# Shaping a nanobody against an oyster protein

Our target was the MKRN2 opposite strand protein from Ostreidae, the oyster family, possibly just one domain of it.

Target sequence: MFLTTHFITFALTIFHEYFANVLPTFEPTQTNLLQRIKKTMSRQSTPDILCWQHCDKLTNILCFSVPPVCPLCHYNTTRSPSRIPPYKLPSPLTNAGESPVSLVVRPTVGTFLRNYDNSVNLHIGVTDTKGTVYDYDEDGVHVGIAGWEECLVIPLSNRGVTPQIYHLWDATLHNLSQSNMWTKSKYIEDRHNCFDFVIFFLKQVGFSRQNLSAESRSALTHDIILPQMSKVVQYITLYRNIASFSYVCQDVQTKSLMKK

The binder was a 118-residue nanobody.

Starting sequence: QVKLEESGGGLVQAGGSLRLSCAASGSTSSLFLMGWFRQAPGKEREFVADIKASNDITYYADSVKGRFTIYRDNYKNTVYLQMNSLKPEDTAVYYCNATGRLINFKYWGQGTQVTVSS

Predicted starting complex, target first:
């Protein structure tokens, strides 16, 4: 039994976590329901984006869950077969712990999906051969995976890591984490920060001789990081549109034209 | 905001034809689908036909395939529903619908009555 007001409020409540900036002001009695639904939703990880085609080969439907009725033909989606069943859209964001010998990038504040925009600074680190992240900030060198659950990973193995460099990788990172050069008191935001730590490591282990893009902050940013950021921004934009509107329909022809 | 005005409804004998029109005004460049739903007395509103704004691909309910044709004018601001071989079961209020690129932005006309007499 659905009253129009209760159905609308319930639908908005279900997507509250995903629509934080678009939810309207609601009545006090609905606050407890929204808080209970918000708590339930916060127990789940970030939902995957699914890509799906129901009745039309020229339209992709992007969503967190398959809608009960196809947006194009209006047939029940559980009673009619899809042209292409829902599959997980690959994410450019992953857990750093699964990515050894890699450069890892995250926003300085918050997460890519929730907080990143063009005004947010980036923070970087490096994974060892076991996927442990080493990064440097105002509090010194951090070792571990906390805070790196949703990051851009750029593997370095195919970018100049020789067997000799690989053999020295973990020990060089460990020695730098114990070094007097990378203490809390030595941190300087514009001259001795997280980028300088990573570049120093890459020079120390011999990687920069194999790949000149690791010689400076400018080269690392321009040649290695920025080429990967367009995929991240596109994914974030799509994610937020789905969170706001439940699904996005994309024309296959329009997508092809945009690649030019 | 998009405004929809329907016209073309009326009374017709079984086997006859009618053409419904829906003129869209306002911010129409954001539309993804335009089309028609209908509602007979005591029944739920049901899909009839729609047309995709970017490339004019059409979709029809099974009950109207082969009898109804949806199309747009050259300027893409008006959608028509040509209804042929009408049956008494086609009697309903027909609503124009326009859907934005995102599902939460749906627009509805006021409806136009179609009555098919036997």
């Amino acid at each position: 039994m659905f009253l129009t007001t209760h159905f609308i409020t319930f639908a908005l409540t279900i997507f509250h976590e995903y629509f934080a900036n678009v939810l309207p002001t609601f009545e006090p009695t609905q606050t407890n329901l929204l808080q209970r639904i918000k708590k339930t939703m916060s127990r789940q990880s970030t939902p995957d984006i699914l890509c799906w085609q129901h009745c039309d080969k020229l339209t992709n439907i992007l969503c967190f869950s398959v809608p009960p009725v196809c947006p194009l033909c209006h047939y029940n989606t559980t009673r009619s077969p899809s042209r292409i069943p829902p599959y997980k859209l690959p994410s450019p964001l992953t857990n750093a712990g699964e990515s050894p010998v890699s450069l890892v990038v995250r926003p300085t504040v918050g997460t890519f999906l929730r907080n990143y925009d063009n005004s947010v600074n980036l923070h970087i680190g490096v994974t060892d051969t076991k996927g442990t992240v080493y990064d440097y900030d105002e509090d010194g060198v951090h070792v571990g995976i906390a805070g790196w659950e949703e990051c851009l990973v750029i593997p370095l193995s195919n970018r100049g890591v020789t067997p000799q460099i690989y053999h020295l990788w973990d020990a060089t990172l460990h020695n730098l984490s114990q070094s007097n050069m990378w203490t809390k008191s030595k941190y300087i935001e514009d001259r001795h920060n997280c980028f300088d730590f990573v570049i120093f490591f890459l020079k120390q282990v011999g990687f920069s001789r194999q790949n000149l893009s690791a010689e400076s902050r400018s080269a690392l940013t321009h040649d290695i990081i920025l080429p990967q950021m367009s995929k991240v921004v596109q994914y974030i934009t799509l994610y937020r549109n789905i969170a706001s509107f439940s699904y996005v329909c994309q024309d296959v022809q329009t997508k092809s034209l945009m690649k030019k | 905001q998009v405004k929809l005005e329907e016209s073309g409804g009326g009374l017709v004998q079984a086997g006859g034809s009618l053409r419904l029109s829906c003129a869209a005004s306002g911010s129409t460049s954001s539309l993804f689908l335009m089309g028609w739903f209908r509602q007979a007395p005591g029944k739920e509103r049901e899909f009839v036909a729609d047309i995709k704004a970017s490339n004019d691909i059409t979709y029809y309910a099974d009950s109207v395939k082969g009898r109804f044709t949806i199309y747009r004018d050259n300027y893409k601001n008006t959608v028509y529903l040509q209804m042929n071989s009408l049956k008494p079961e086609d009697t309903a209020v027909y609503y124009c619908n326009a859907t934005g690129r995102l599902i939460n932005f749906k627009y509805w006309g006021q409806g136009t009555q179609v009555t098919v007499s036997s």

The site combined target loops (C55, D56, L58, P71 to Y75, S246, Y247), strand residues (T59, V248 to D251) and helical N241 and F245. Numbering ran sequentially along each chain, without an antibody scheme.

Every structure here was computed, and every effect came from a model's assessment of the interface, not from measurement. Each candidate was built on and compared with the template, our best design up to that point.

## L102N/N104S

The predicted grip of the L102N/N104S variant loosened. Neither it nor the starting design could be placed reliably on the target, so contacts could not explain these CDR3 substitutions.

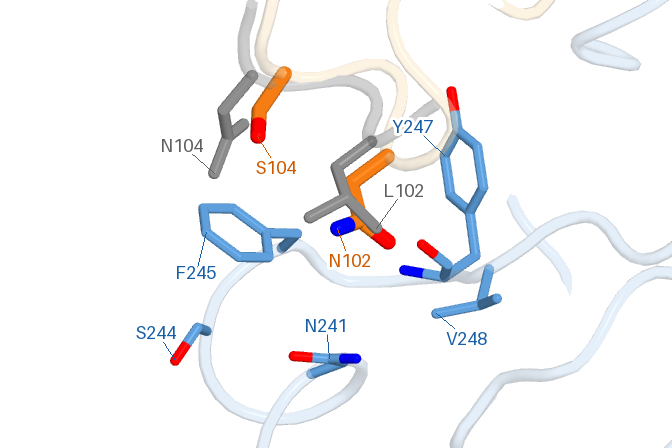
L102N/N104S near target N241 and F245, with old side chains gray, new ones orange and target residues blue. Here and below, any dashes link polar atoms that lie close in one sampled model; the text counts only contacts that most of the models share.

## S54Q

The binder bearing S54Q was predicted to engage less tightly than the template. CDR2 gained a longer polar side chain, but its placement remained uncertain.

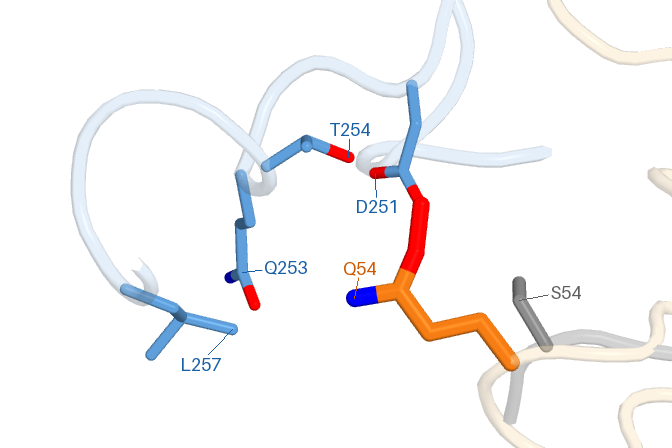
S54Q near target D251 and Q253.

## S54N/I103K

For S54N/I103K, the model expected binding to fall. An amide in CDR2 and a positive charge in CDR3 gave us no dependable contacts to interpret.

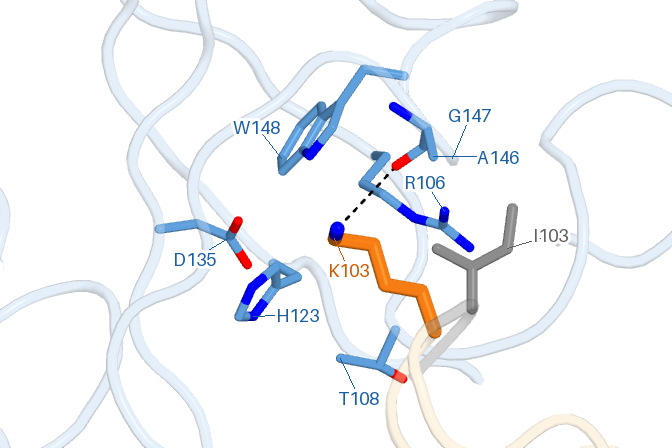
I103K near target H123, D135 and W148, with the old binder laid onto the new pose.

## L33P/K52M/N55S/Y59F

The modelled grip of L33P/K52M/N55S/Y59F weakened. With changes across CDR1 and CDR2 and no settled pose, we could not blame any one substitution.

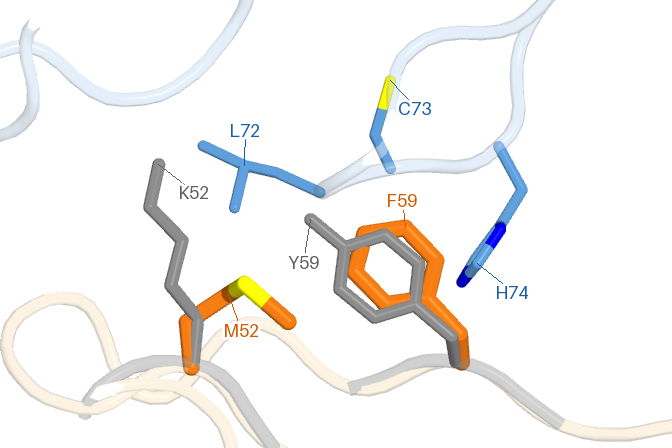
K52M/Y59F near target L72, C73 and H74, with the old binder laid onto the new pose.

## N55T

With N55T, the binder was expected to engage about as tightly as the template. This polar exchange in CDR2 left the docking unresolved.

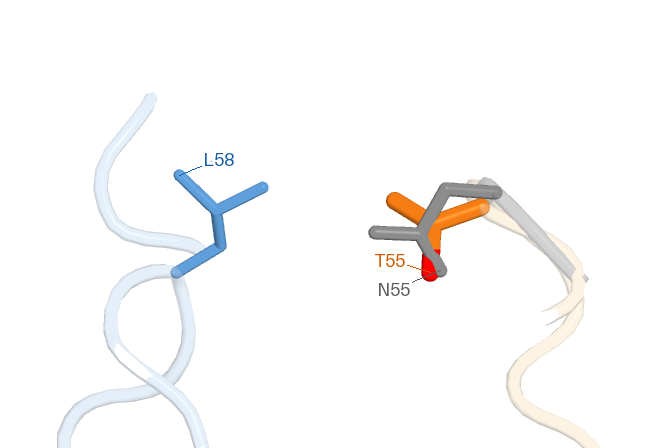
N55T near target L58, with the old binder laid onto the new pose.

## G100P/L102Y/I103P/F105L

For G100P/L102Y/I103P/F105L, predicted binding roughly held. Prolines restrict a backbone, but adding them to CDR3 produced no trustworthy pose, and we kept the starting template.

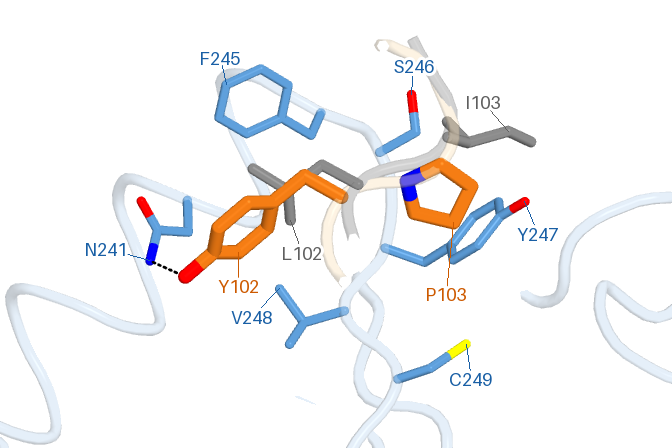
L102Y/I103P near target N241 and F245 to C249.

## S29N/I103G

The predicted grip of S29N/I103G tightened greatly, and a credible pose appeared. The binder's G103, in CDR3, used its backbone to hydrogen-bond with target Y247, including that residue's own backbone. N29, in CDR1, made no persistent contact.

Glycine is small and flexible, so it plausibly let the backbones approach where isoleucine had not, although the substitutions came together and N29 could have helped indirectly. This candidate became the template.

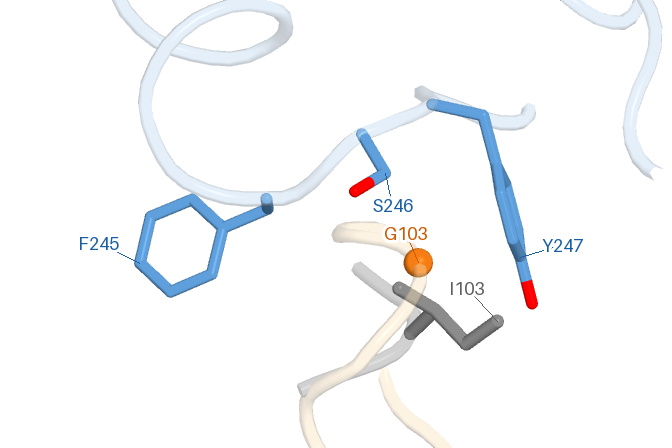
I103G near target F245, S246 and Y247.

## K52N

The binder bearing K52N was predicted to engage far less tightly than the template. In CDR2, K52 had formed salt bridges with target D56 and D251, and hydrogen bonds to T59 and the backbone of L58. With asparagine, shorter and uncharged, the model could no longer place the binder with confidence. The lysine seemed to tie together acidic residues far apart in the target's sequence.

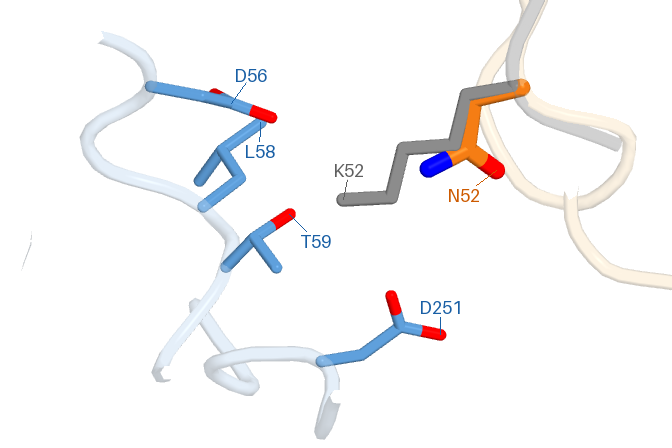
K52N near target D56, L58, T59 and D251, with the variant laid onto the earlier design's pose.

## N55F/Y59M

For N55F/Y59M, the model expected binding to fall sharply. In CDR2, N55 had only grazed target L58, whereas Y59 had rested against C55, D56, L72 and C73 and hydrogen-bonded to D56. The variant had no reliable pose. Losing tyrosine's ring and hydroxyl was the likelier cause, though the bulky F55 could have contributed.

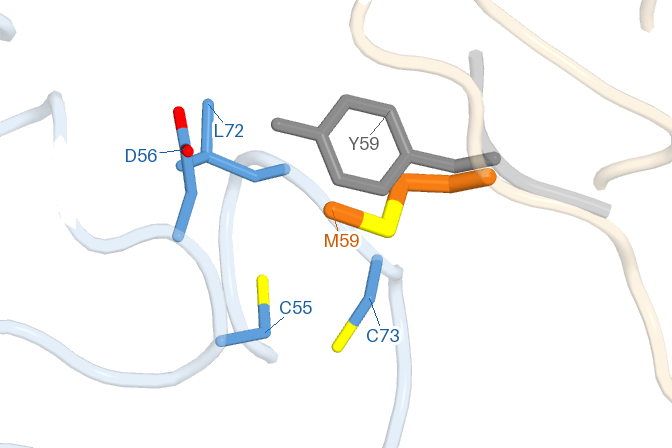
Y59M near target C55, D56, L72 and C73.

## K52G

The computed grip of K52G loosened greatly. Glycine left no side chain to reach target D56, D251, L58 or T59, and the pose again became uncertain. Like asparagine, it pointed to a need for reach and positive charge here.

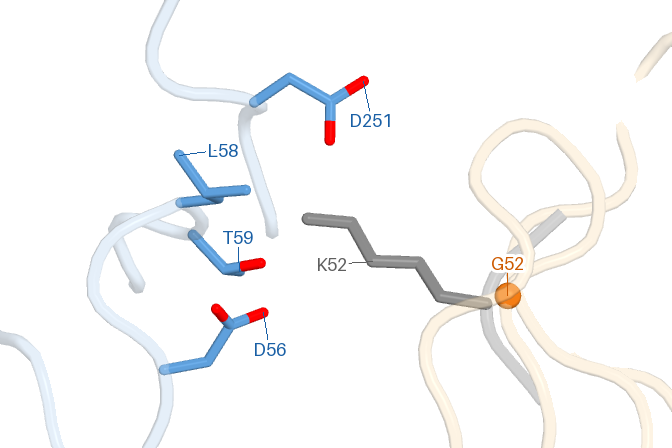
K52G near target D56, L58, T59 and D251, with the variant laid onto the earlier design's pose.

## D50N

The binder bearing D50N was predicted to engage more tightly than the template. In CDR2, D50 had hydrogen-bonded to target H74, while N50 bonded to the backbone of L72. The binder's framework F47 also came to lie against target C73.

Asparagine can donate a hydrogen bond to a backbone carbonyl, which charged aspartate cannot, and that probably suited this loop. We carried D50N forward.

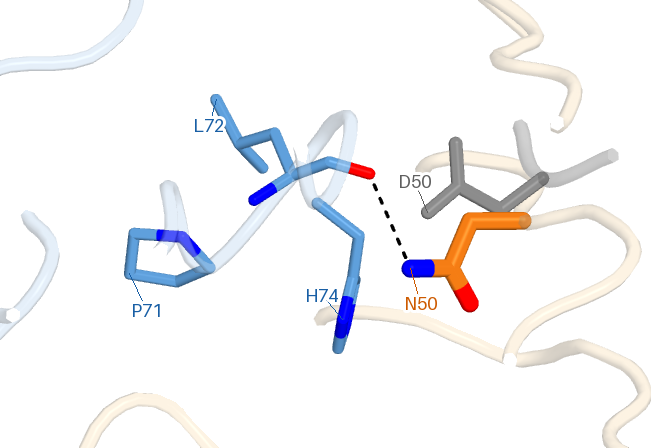
D50N near target P71, L72 and H74.

## R101Q

For R101Q, the model expected binding to stay about level. This CDR3 position kept its backbone pairing with target C249, but traded a salt bridge with D251 for packing and further hydrogen bonding at C249. The binder's S54 gained a hydrogen bond to D251, while its F32 and L102 lost contact with target L72 and V248, respectively. Gains and losses apparently balanced, and the template stayed.

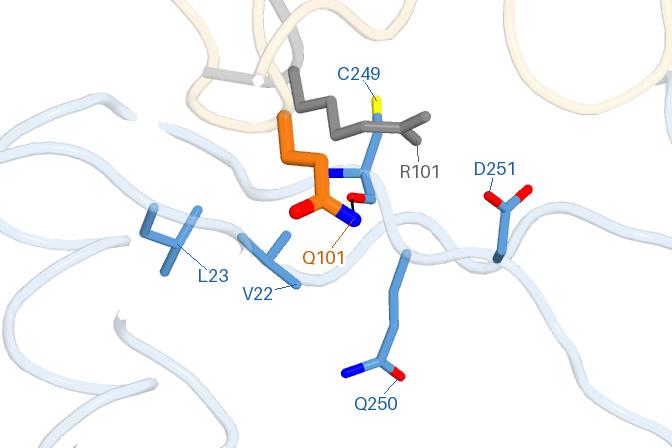
R101Q near target C249, Q250 and D251.

## R101P/L102Y/G103S/N104Y

The predicted grip of R101P/L102Y/G103S/N104Y slackened. In CDR3, P101 kept the backbone bond to target C249 but lacked the D251 salt bridge, and Y102 touched N241, F245 and V248 as leucine had. S103 and Y104 leaned against target Y247 and F245, but the hydrogen bonds from these positions to Y247, F245 and S246 were gone.

The binder's S54 gained a bond to D251, and its F47 left C73. Packing seemed a poor replacement for the backbone pairing, though no substitution was isolated.

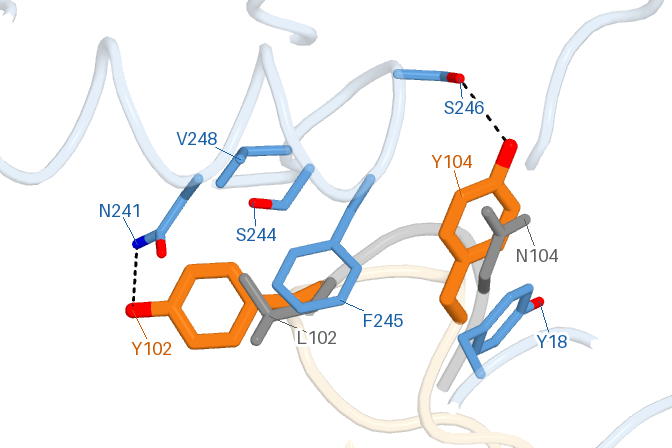
L102Y/N104Y near target N241, F245, S246 and V248, with the old binder laid onto the new pose.

## N50D/G103F

With N50D/G103F, the binder was expected to engage far less tightly than the template. N50 had bonded to the backbone of target L72, and G103 to Y247, but now no dependable pose remained. The S29N/I103G candidate had docked with D50 and differed from this one only at 103, which implicated phenylalanine. Its bulk probably kept the backbones apart.

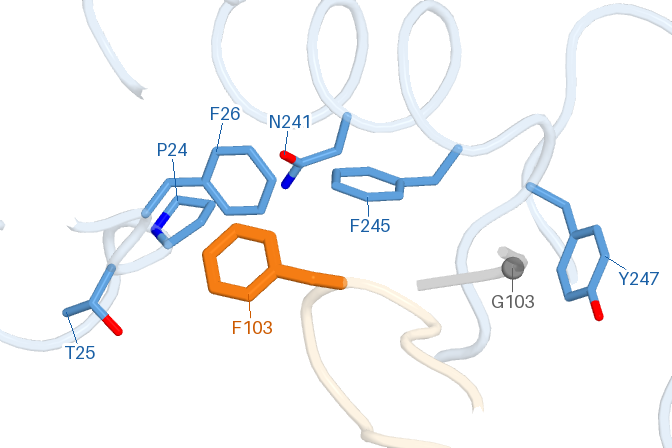
G103F near target F245 and Y247, with the variant laid onto the earlier design's pose.

## N104S

For N104S, predicted binding more or less held. Serine lost asparagine's hydrogen bond to target S246 but preserved both the backbone bond and the packing with F245. The backbone therefore seemed to matter more at this CDR3 position. The template was unchanged.

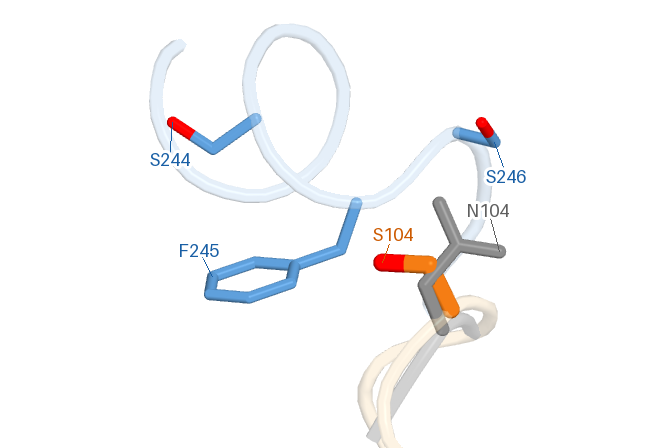
N104S near target S244, F245 and S246.

## I57K/T99M/R101Q/F105V

The modelled grip of I57K/T99M/R101Q/F105V tightened. In CDR2, I57 had merely brushed target D56 and L58, whereas K57 lay against D56 and formed a salt bridge with it. In CDR3, M99 reached target Y247, where threonine had made no lasting contact, and V105 settled against F245, which phenylalanine had only skimmed. Q101 again exchanged the D251 salt bridge for closer contact with C249.

Elsewhere, the binder's F32 moved from target L72 to Q250, N50 added a bond to the P71 backbone, S54 bonded to D251, and L102 left V248. R101Q alone had been neutral, so the gain presumably needed one or more of its companions. We kept this candidate.

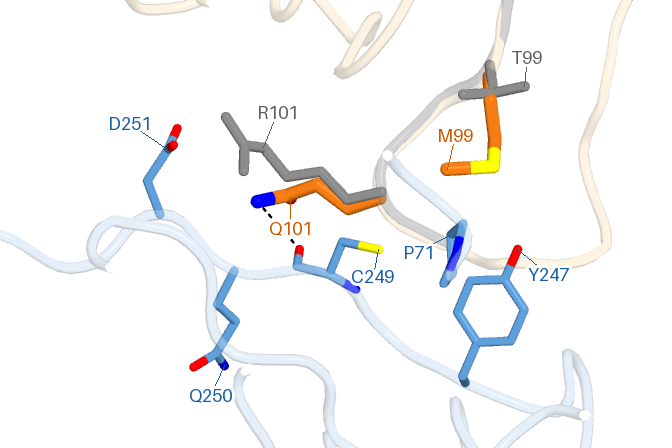
T99M/R101Q near target P71, Y247, C249 and D251.

## What this target wanted

That last candidate was the best overall, carrying S29N/D50N/I57K/T99M/R101Q/I103G/F105V. It was predicted to bind far better than the start, with moderate confidence in its interface.

Final sequence: QVKLEESGGGLVQAGGSLRLSCAASGSTNSLFLMGWFRQAPGKEREFVANIKASNDKTYYADSVKGRFTIYRDNYKNTVYLQMNSLKPEDTAVYYCNAMGQLGNVKYWGQGTQVTVSS

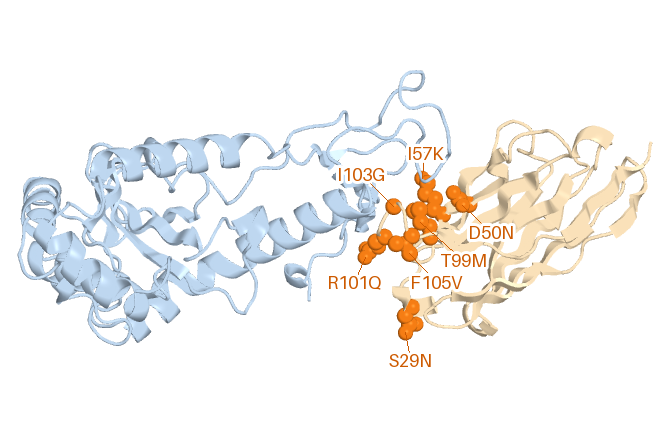
The final complex, with the target pale blue, the binder pale orange and side chains that differ from the start as orange spheres.

The predictions favored a CDR3 whose backbone at 101, 103 and 104 paired with target C249, Y247 and F245. That meant glycine at 103, while 101 accepted arginine or glutamine and 104 accepted asparagine or serine. Hydrophobic M99, L102 and V105 covered target Y247, N241 and F245.

In CDR2, they favored lysine at 52 between target D56 and D251, a neutral amide at 50 for the P71 and L72 backbone and, less certainly, tyrosine at 59 and lysine at 57 beside D56. Support came from the binder's F32 and L33, and from framework F37, F47, D62 and K65 along target C73 to Y75.

The things to avoid, by these predictions, were a short, uncharged residue at 52, bulk at 103, aspartate at 50 and, probably, giving up the tyrosine at 59.